The target is a DUF1330 domain-containing protein from Rhodobacterales: MTATVIALVTLREDQQLALSEYLRVTEPLLKKAGGRVVKRFEINEVIVGHRPARSVVIVEYPDRAAVDSVFESPEYKGIIPVRDIAFADYHVSIVET

The starting binder is an antibody Fv: VH: EVQLVQSGAEVKKPGESLKISCKGSGYSSTKYIDGWVRQMPGKGLEWMGMINFENSETRYSPSFQGQVTISADKSITTAYLQWSSLKASDTAMYYCARRPPESPNQYSFPWGQGTLVTVSS VL: DIVMTQTPLSSPVTLGQPASISCRSSQSLESWLLIEGLSWLQQRPGQPPRLLIYKSSKRPSGVPDRFSGSGAGTDFTLKISRVEAEDVGVYYCMQDFHPPYTFGGGTKVEIK

The site spans a target loop carrying E13 and D14, a helical stretch from Q16 to L30, and strand residues including V9, R40, V57 and Y90. The heavy chain meets the acidic loop and target L17, while light-chain W32 and L33, in CDR-L1, lie against a largely hydrophobic patch formed by helix and strands. Numbering is sequential along each chain and follows no antibody scheme. All structures and binding effects here are computed rather than measured. Each variant is compared with the working design, the best so far.

Does heavy-chain K31H/N52H weaken binding? Yes, it is predicted to. In CDR-H2, N52 hydrogen-bonds to the backbone of target D14, whereas histidine only rests against that residue. In CDR-H1, position 31 switches its contact from target D14 to E13. The lost hydrogen bond is a plausible cost, though the two replacements cannot be judged separately.

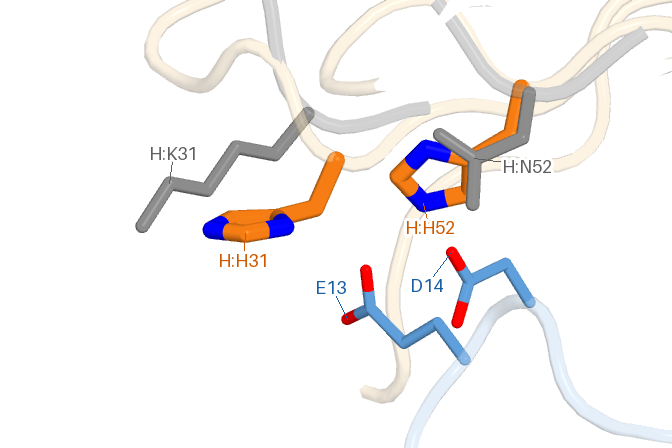
Heavy-chain K31H/N52H near target E13 and D14, with the old binder laid onto the new pose, old side chains in gray, new ones in orange and target residues in blue. Dashes in these pictures mark polar contacts in a single prediction; the text goes by what most predictions agree on, which may be fewer bonds.

Is binding gained or reduced with light-chain Y101L? Neither; the prediction is about the same. This CDR-L3 tyrosine only grazes target Q16, and leucine makes no lasting contact, so the ring probably contributes little. The starting sequence remains the working design.

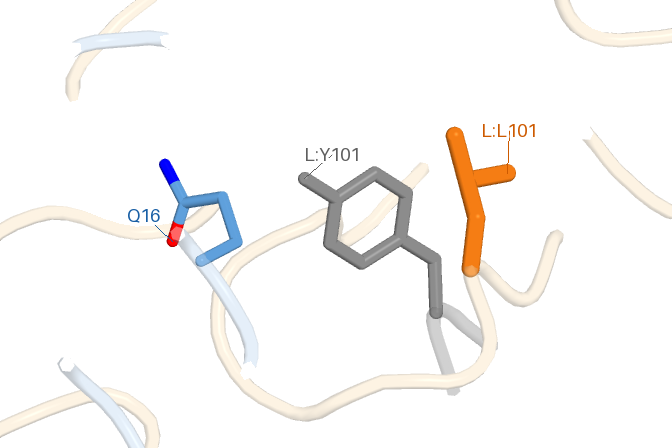
Light-chain Y101L with target Q16.

With heavy-chain I33N, is binding to the target tightened or loosened? Tightened, by the look of the model. The CDR-H1 isoleucine hardly reaches target D14 and Q16, while asparagine hydrogen-bonds to the D14 backbone and to Q16. Heavy-chain N52 also gains a hydrogen bond to target D14. An amide seems to suit this polar spot better than a hydrocarbon of similar size, and I33N joins the working design.

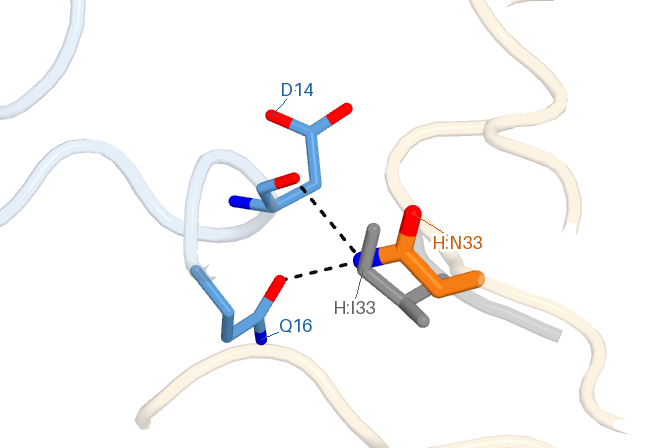
Heavy-chain I33N with target D14 and Q16.

Does light-chain F97Y weaken binding? No, predicted binding looks unaffected. The CDR-L3 phenylalanine brushes target S20 and L23, and tyrosine, with its added hydroxyl, forms a hydrogen bond to target E27. That bond may only repay the cost of taking both groups away from water. The replacement is not kept.

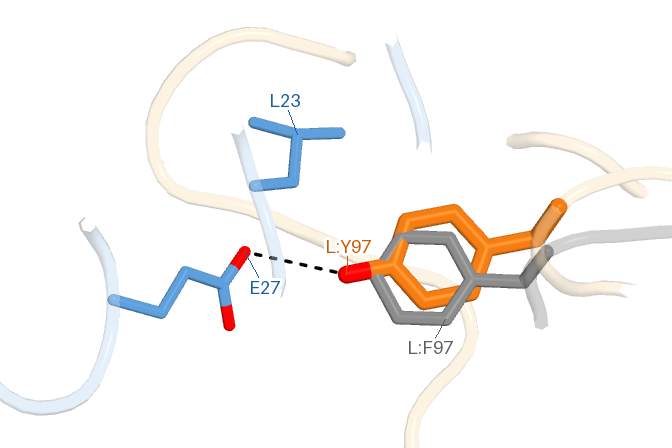
Light-chain F97Y with target L23 and E27.

Is binding gained or reduced with heavy-chain K31R? Neither; computed binding is essentially unchanged. Lysine and arginine both lie against target D14, and neither forms a salt bridge with it. One long, positive side chain apparently serves as well as the other, so the lysine stays.

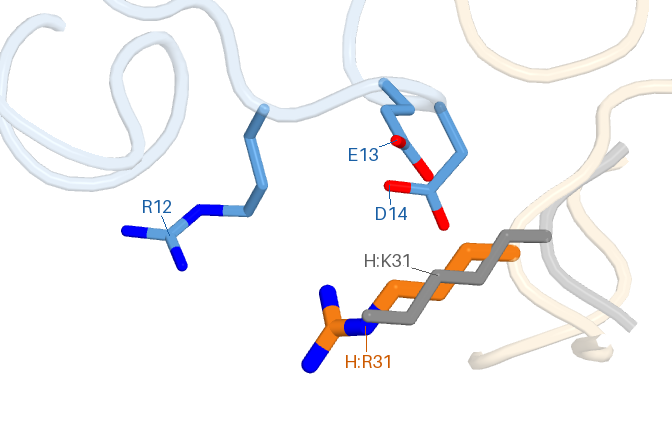
Heavy-chain K31R with target R12, E13 and D14.

With heavy-chain S29F and light-chain F97Y, is binding tightened or loosened? Loosened, according to the prediction. Heavy-chain position 29 has no stable contact with the target as either residue, and the light-chain tyrosine now only skims target S20 and L23, as phenylalanine does. Elsewhere, heavy-chain N33 loses its hydrogen bond to the target D14 backbone. Since F97Y alone is neutral, suspicion falls on S29F or the combination; a bulky ring may reshape CDR-H1 without touching the target.

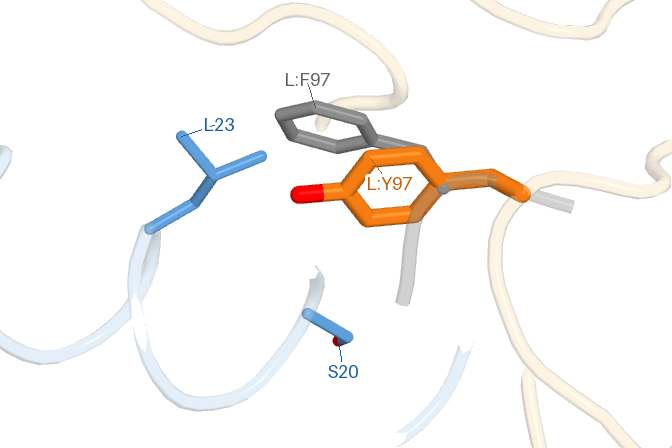
Light-chain F97Y with target S20 and L23.

Does light-chain P99L weaken binding? Yes, in the model it does. Proline in CDR-L3 sits against target S20, while leucine, although larger, makes only glancing contact with target L17 and S20. Heavy-chain N33 and N52 also lose some of their hydrogen bonding to target D14. Proline's rigidity may hold a loop shape that helps both chains settle onto the site.

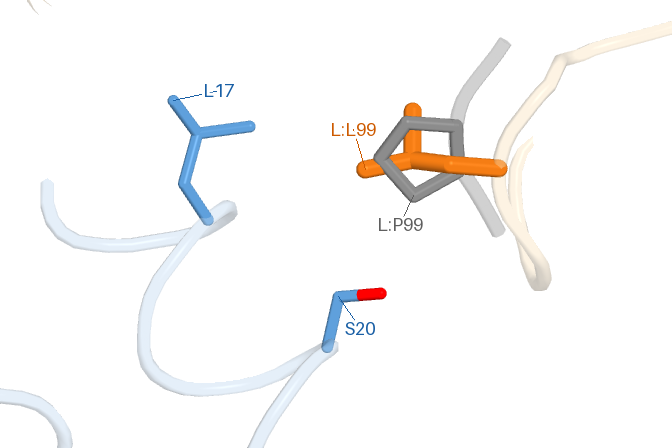
Light-chain P99L with target L17 and S20.

Is binding gained or reduced with heavy-chain R99T/P101I? Neither, as far as the prediction shows. In CDR-H3, R99 leans on target Q16 and P101 on target E13, and neither replacement keeps a steady contact. Meanwhile, light-chain K55 and K58 gain salt bridges with target E42, which may offset the losses. The working design still carries only heavy-chain I33N.

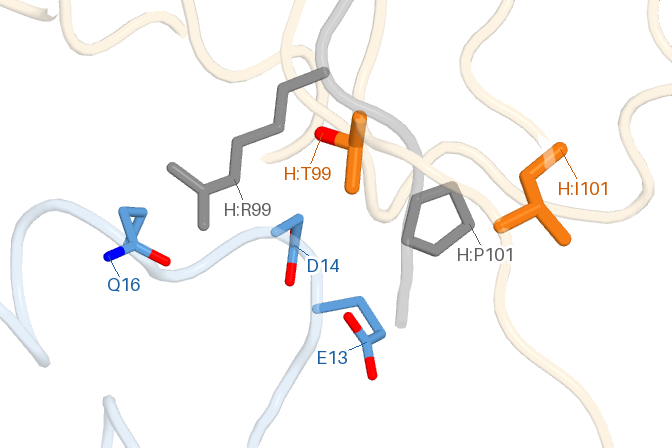
Heavy-chain R99T/P101I with target E13, D14 and Q16.

With heavy-chain Y32F and light-chain Y101R, is binding tightened or loosened? Loosened, going by the model. Both tyrosines are marginal contacts, the heavy-chain one with target D14 and the light-chain one with target Q16 and L17, and neither replacement engages the target. Heavy-chain K31, P101 and P104 also lose their packing. The harm may be indirect, through loop support, and cannot be assigned to either replacement.

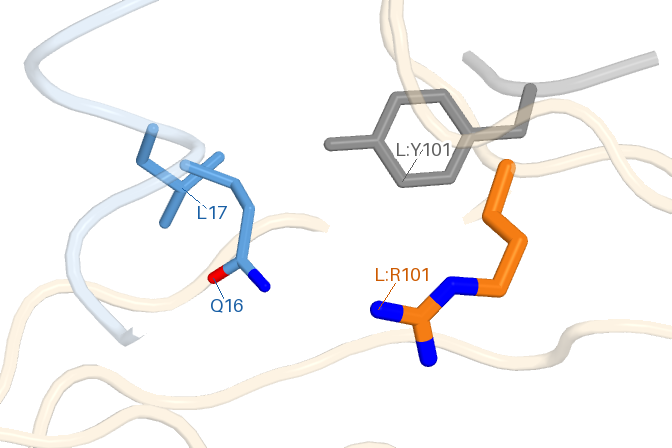
Light-chain Y101R with target Q16 and L17.

Does heavy-chain P101I together with light-chain L34G weaken binding? No, it is predicted to strengthen it greatly. Isoleucine keeps proline's contact with target E13. In CDR-L1, glycine gives up leucine's packing against target L19 and only brushes target R40. However, light-chain L33 now reaches target L19, and light-chain W32 gains contact with target L23 and V57.

A small, flexible glycine may let its neighbors seat more fully in the hydrophobic patch. The earlier neutral variant containing P101I fits that reading, but neither replacement is tested alone, so the credit belongs to the pair. Both enter the working design.

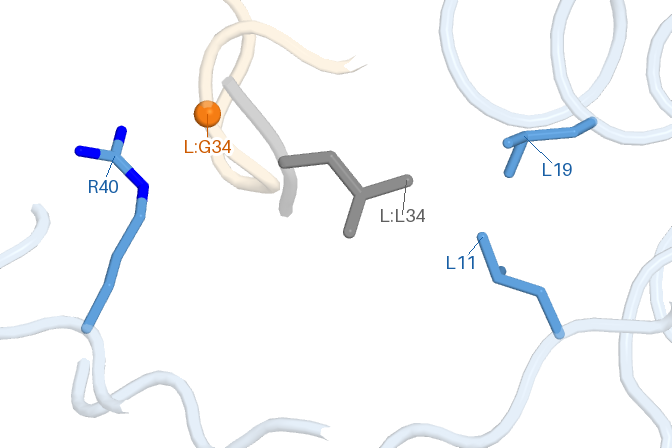
Light-chain L34G with target L11, L19 and R40.

Is binding gained or reduced with heavy-chain P104D and light-chain W32N? Sharply reduced in the prediction, which yields no reliable bound arrangement. The tryptophan nestles among target Y22, L23, L30, V57 and Y90 and hydrogen-bonds to target T26, whereas the proline merely grazes target N44 and R51. A small, polar asparagine cannot fill the space of an indole ring, making it the likelier cause, though the aspartate may contribute.

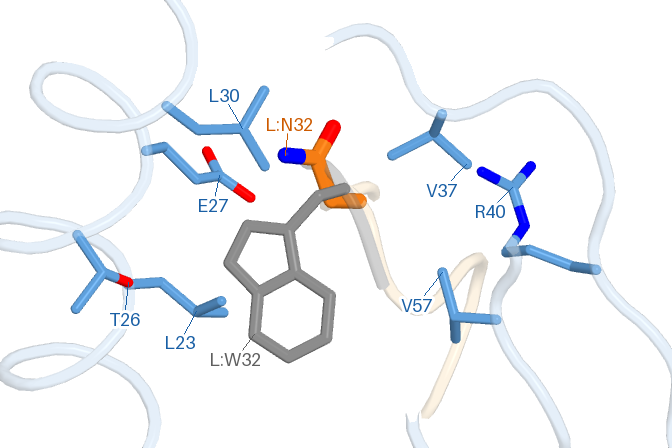
Light-chain W32N with target residues including L23, T26, L30 and V57.

With light-chain L33T, is binding tightened or loosened? Greatly loosened, by the look of the model, and the binder can no longer be placed with confidence. Leucine fits against target V9, L19 and L23. Threonine is shorter, branches closer to the backbone and carries a hydroxyl, so it probably covers this nonpolar surface poorly.

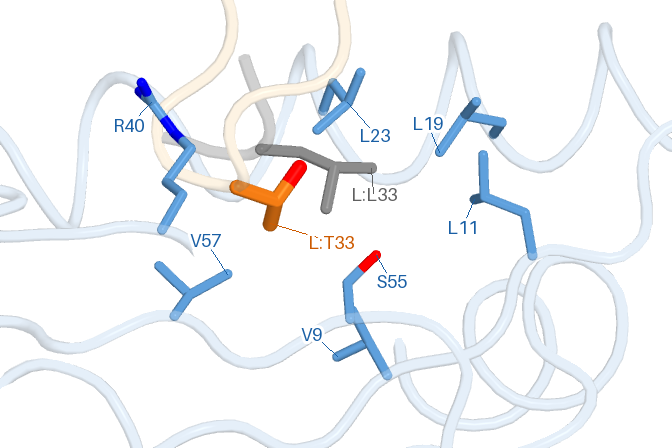
Light-chain L33T with target residues including V9, L19 and L23.

Does light-chain S31N weaken binding? Yes, predicted binding falls steeply. Serine lies against target L23, and its backbone hydrogen-bonds to target R40. Asparagine may crowd this spot or alter the turn that presents light-chain W32 and L33, but the variant has no trustworthy pose in which to check either idea.

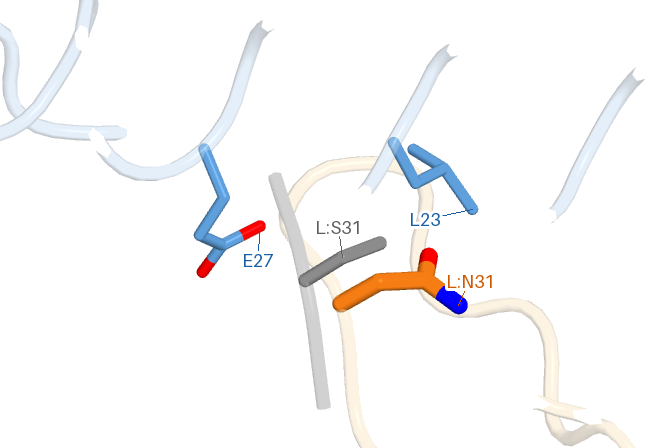
Light-chain S31N with target L23 and E27.

Is binding gained or reduced with heavy-chain S103R? Gained, the model predicts. The CDR-H3 serine makes no persistent contact, while arginine has the length and positive charge to form a salt bridge with target E13. Heavy-chain Y27 also gains a hydrogen bond to that glutamate, and heavy-chain K31 again meets target D14. Fuller engagement of the acidic loop probably explains the gain, and S103R joins the working design.

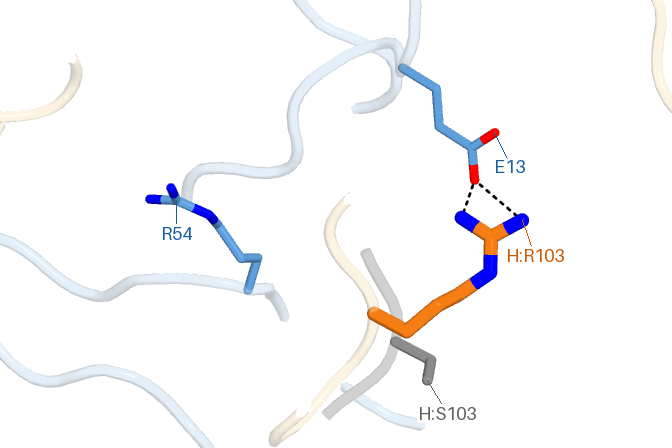
Heavy-chain S103R with target E13 and R54.

With heavy-chain N105T, is binding tightened or loosened? Much loosened, according to the computation. The CDR-H3 asparagine scarcely meets target N44, and threonine holds no contact, so these local contacts do not explain so large an effect. Heavy-chain Y27 and K31 lose their hold on target E13 and D14, which hints at a change in how the loops sit.

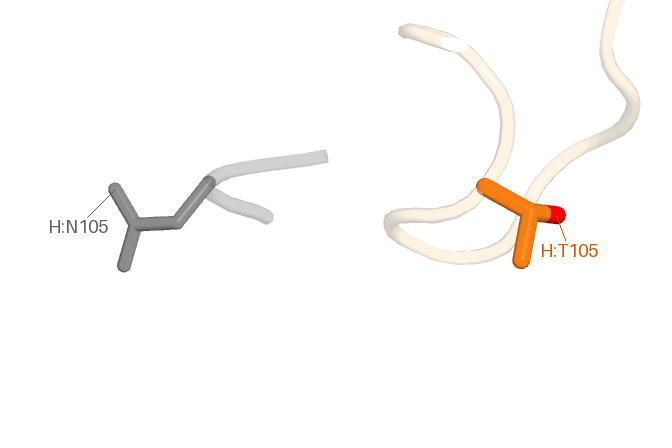
Heavy-chain N105T, with the old binder laid onto the new pose and no target residue close enough to draw.

Does heavy-chain R59M together with light-chain W32Y weaken binding? Yes, and the predicted loss is large. Methionine preserves arginine's contact with target L17. Tyrosine still hydrogen-bonds to target T26 but loses tryptophan's contacts with target V9, Y22, V57 and Y90, and the binder shifts. The smaller ring seems unable to span the hydrophobic patch, although its effect is not isolated from that of R59M.

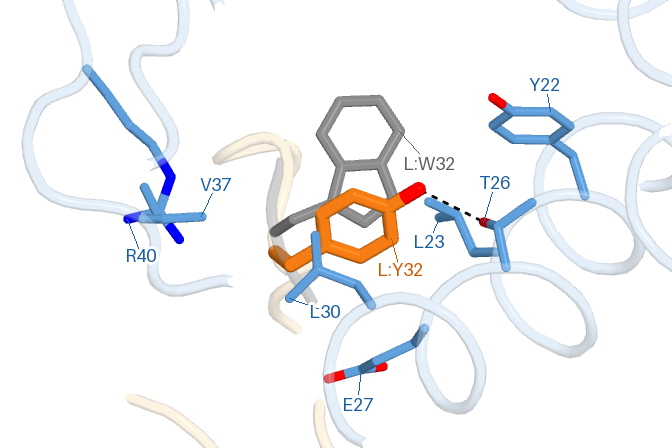
Light-chain W32Y with target residues including Y22, L23, T26 and V37.

Is binding gained or reduced with heavy-chain N52T and light-chain L33K? Heavily reduced in the model, with no dependable pose remaining. The asparagine hydrogen-bonds to both the backbone and side chain of target D14, which the shorter threonine may not reach. Lysine puts a charge where leucine meets target V9, L19 and L23. Either could hurt, and the L33T variant already suggests that the light-chain position tolerates polarity poorly.

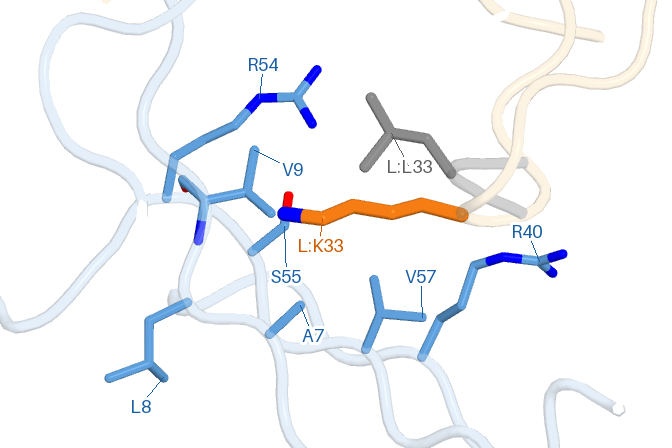
Light-chain L33K laid onto the earlier design's pose, with target residues including V9, R40 and V57.

The best design overall, predicted to bind far better than the start, carries heavy-chain I33N/P101I/S103R and light-chain L34G: VH: EVQLVQSGAEVKKPGESLKISCKGSGYSSTKYNDGWVRQMPGKGLEWMGMINFENSETRYSPSFQGQVTISADKSITTAYLQWSSLKASDTAMYYCARRPIERPNQYSFPWGQGTLVTVSS VL: DIVMTQTPLSSPVTLGQPASISCRSSQSLESWLGIEGLSWLQQRPGQPPRLLIYKSSKRPSGVPDRFSGSGAGTDFTLKISRVEAEDVGVYYCMQDFHPPYTFGGGTKVEIK

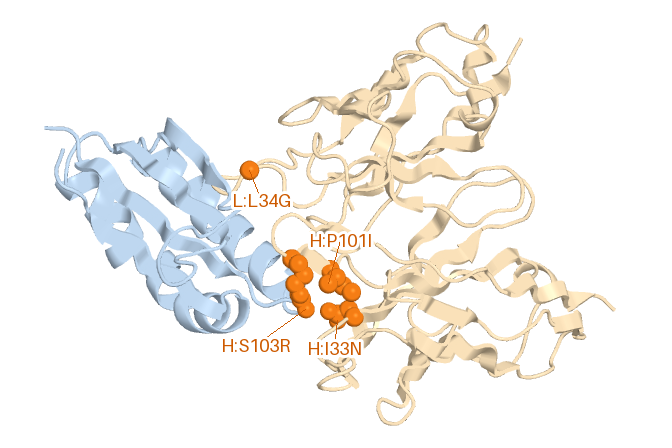
The whole final complex, with the target in pale blue, the binder in pale orange and side chains that differ from the start as orange spheres.

Against this target, the predictions favor a hydrophobic anchor joined to a polar grip on the acidic loop. The anchor is CDR-L1, with a large tryptophan at light-chain 32 spanning helix and strands, a nonpolar leucine at 33 and a small serine at 31. Glycine at light-chain 34 is favored in company with isoleucine at heavy-chain 101. The grip comes from asparagines at heavy-chain 33 and 52, which hydrogen-bond to target D14, and a long, positive arginine at heavy-chain 103, which pairs with target E13.

The predictions argue against smaller or more polar residues at light-chain 32 and 33, and against enlarging light-chain S31 to asparagine. They also favor keeping light-chain P99 and heavy-chain N105, and probably avoiding bulk at heavy-chain 29: a residue with little target contact is not necessarily free to change.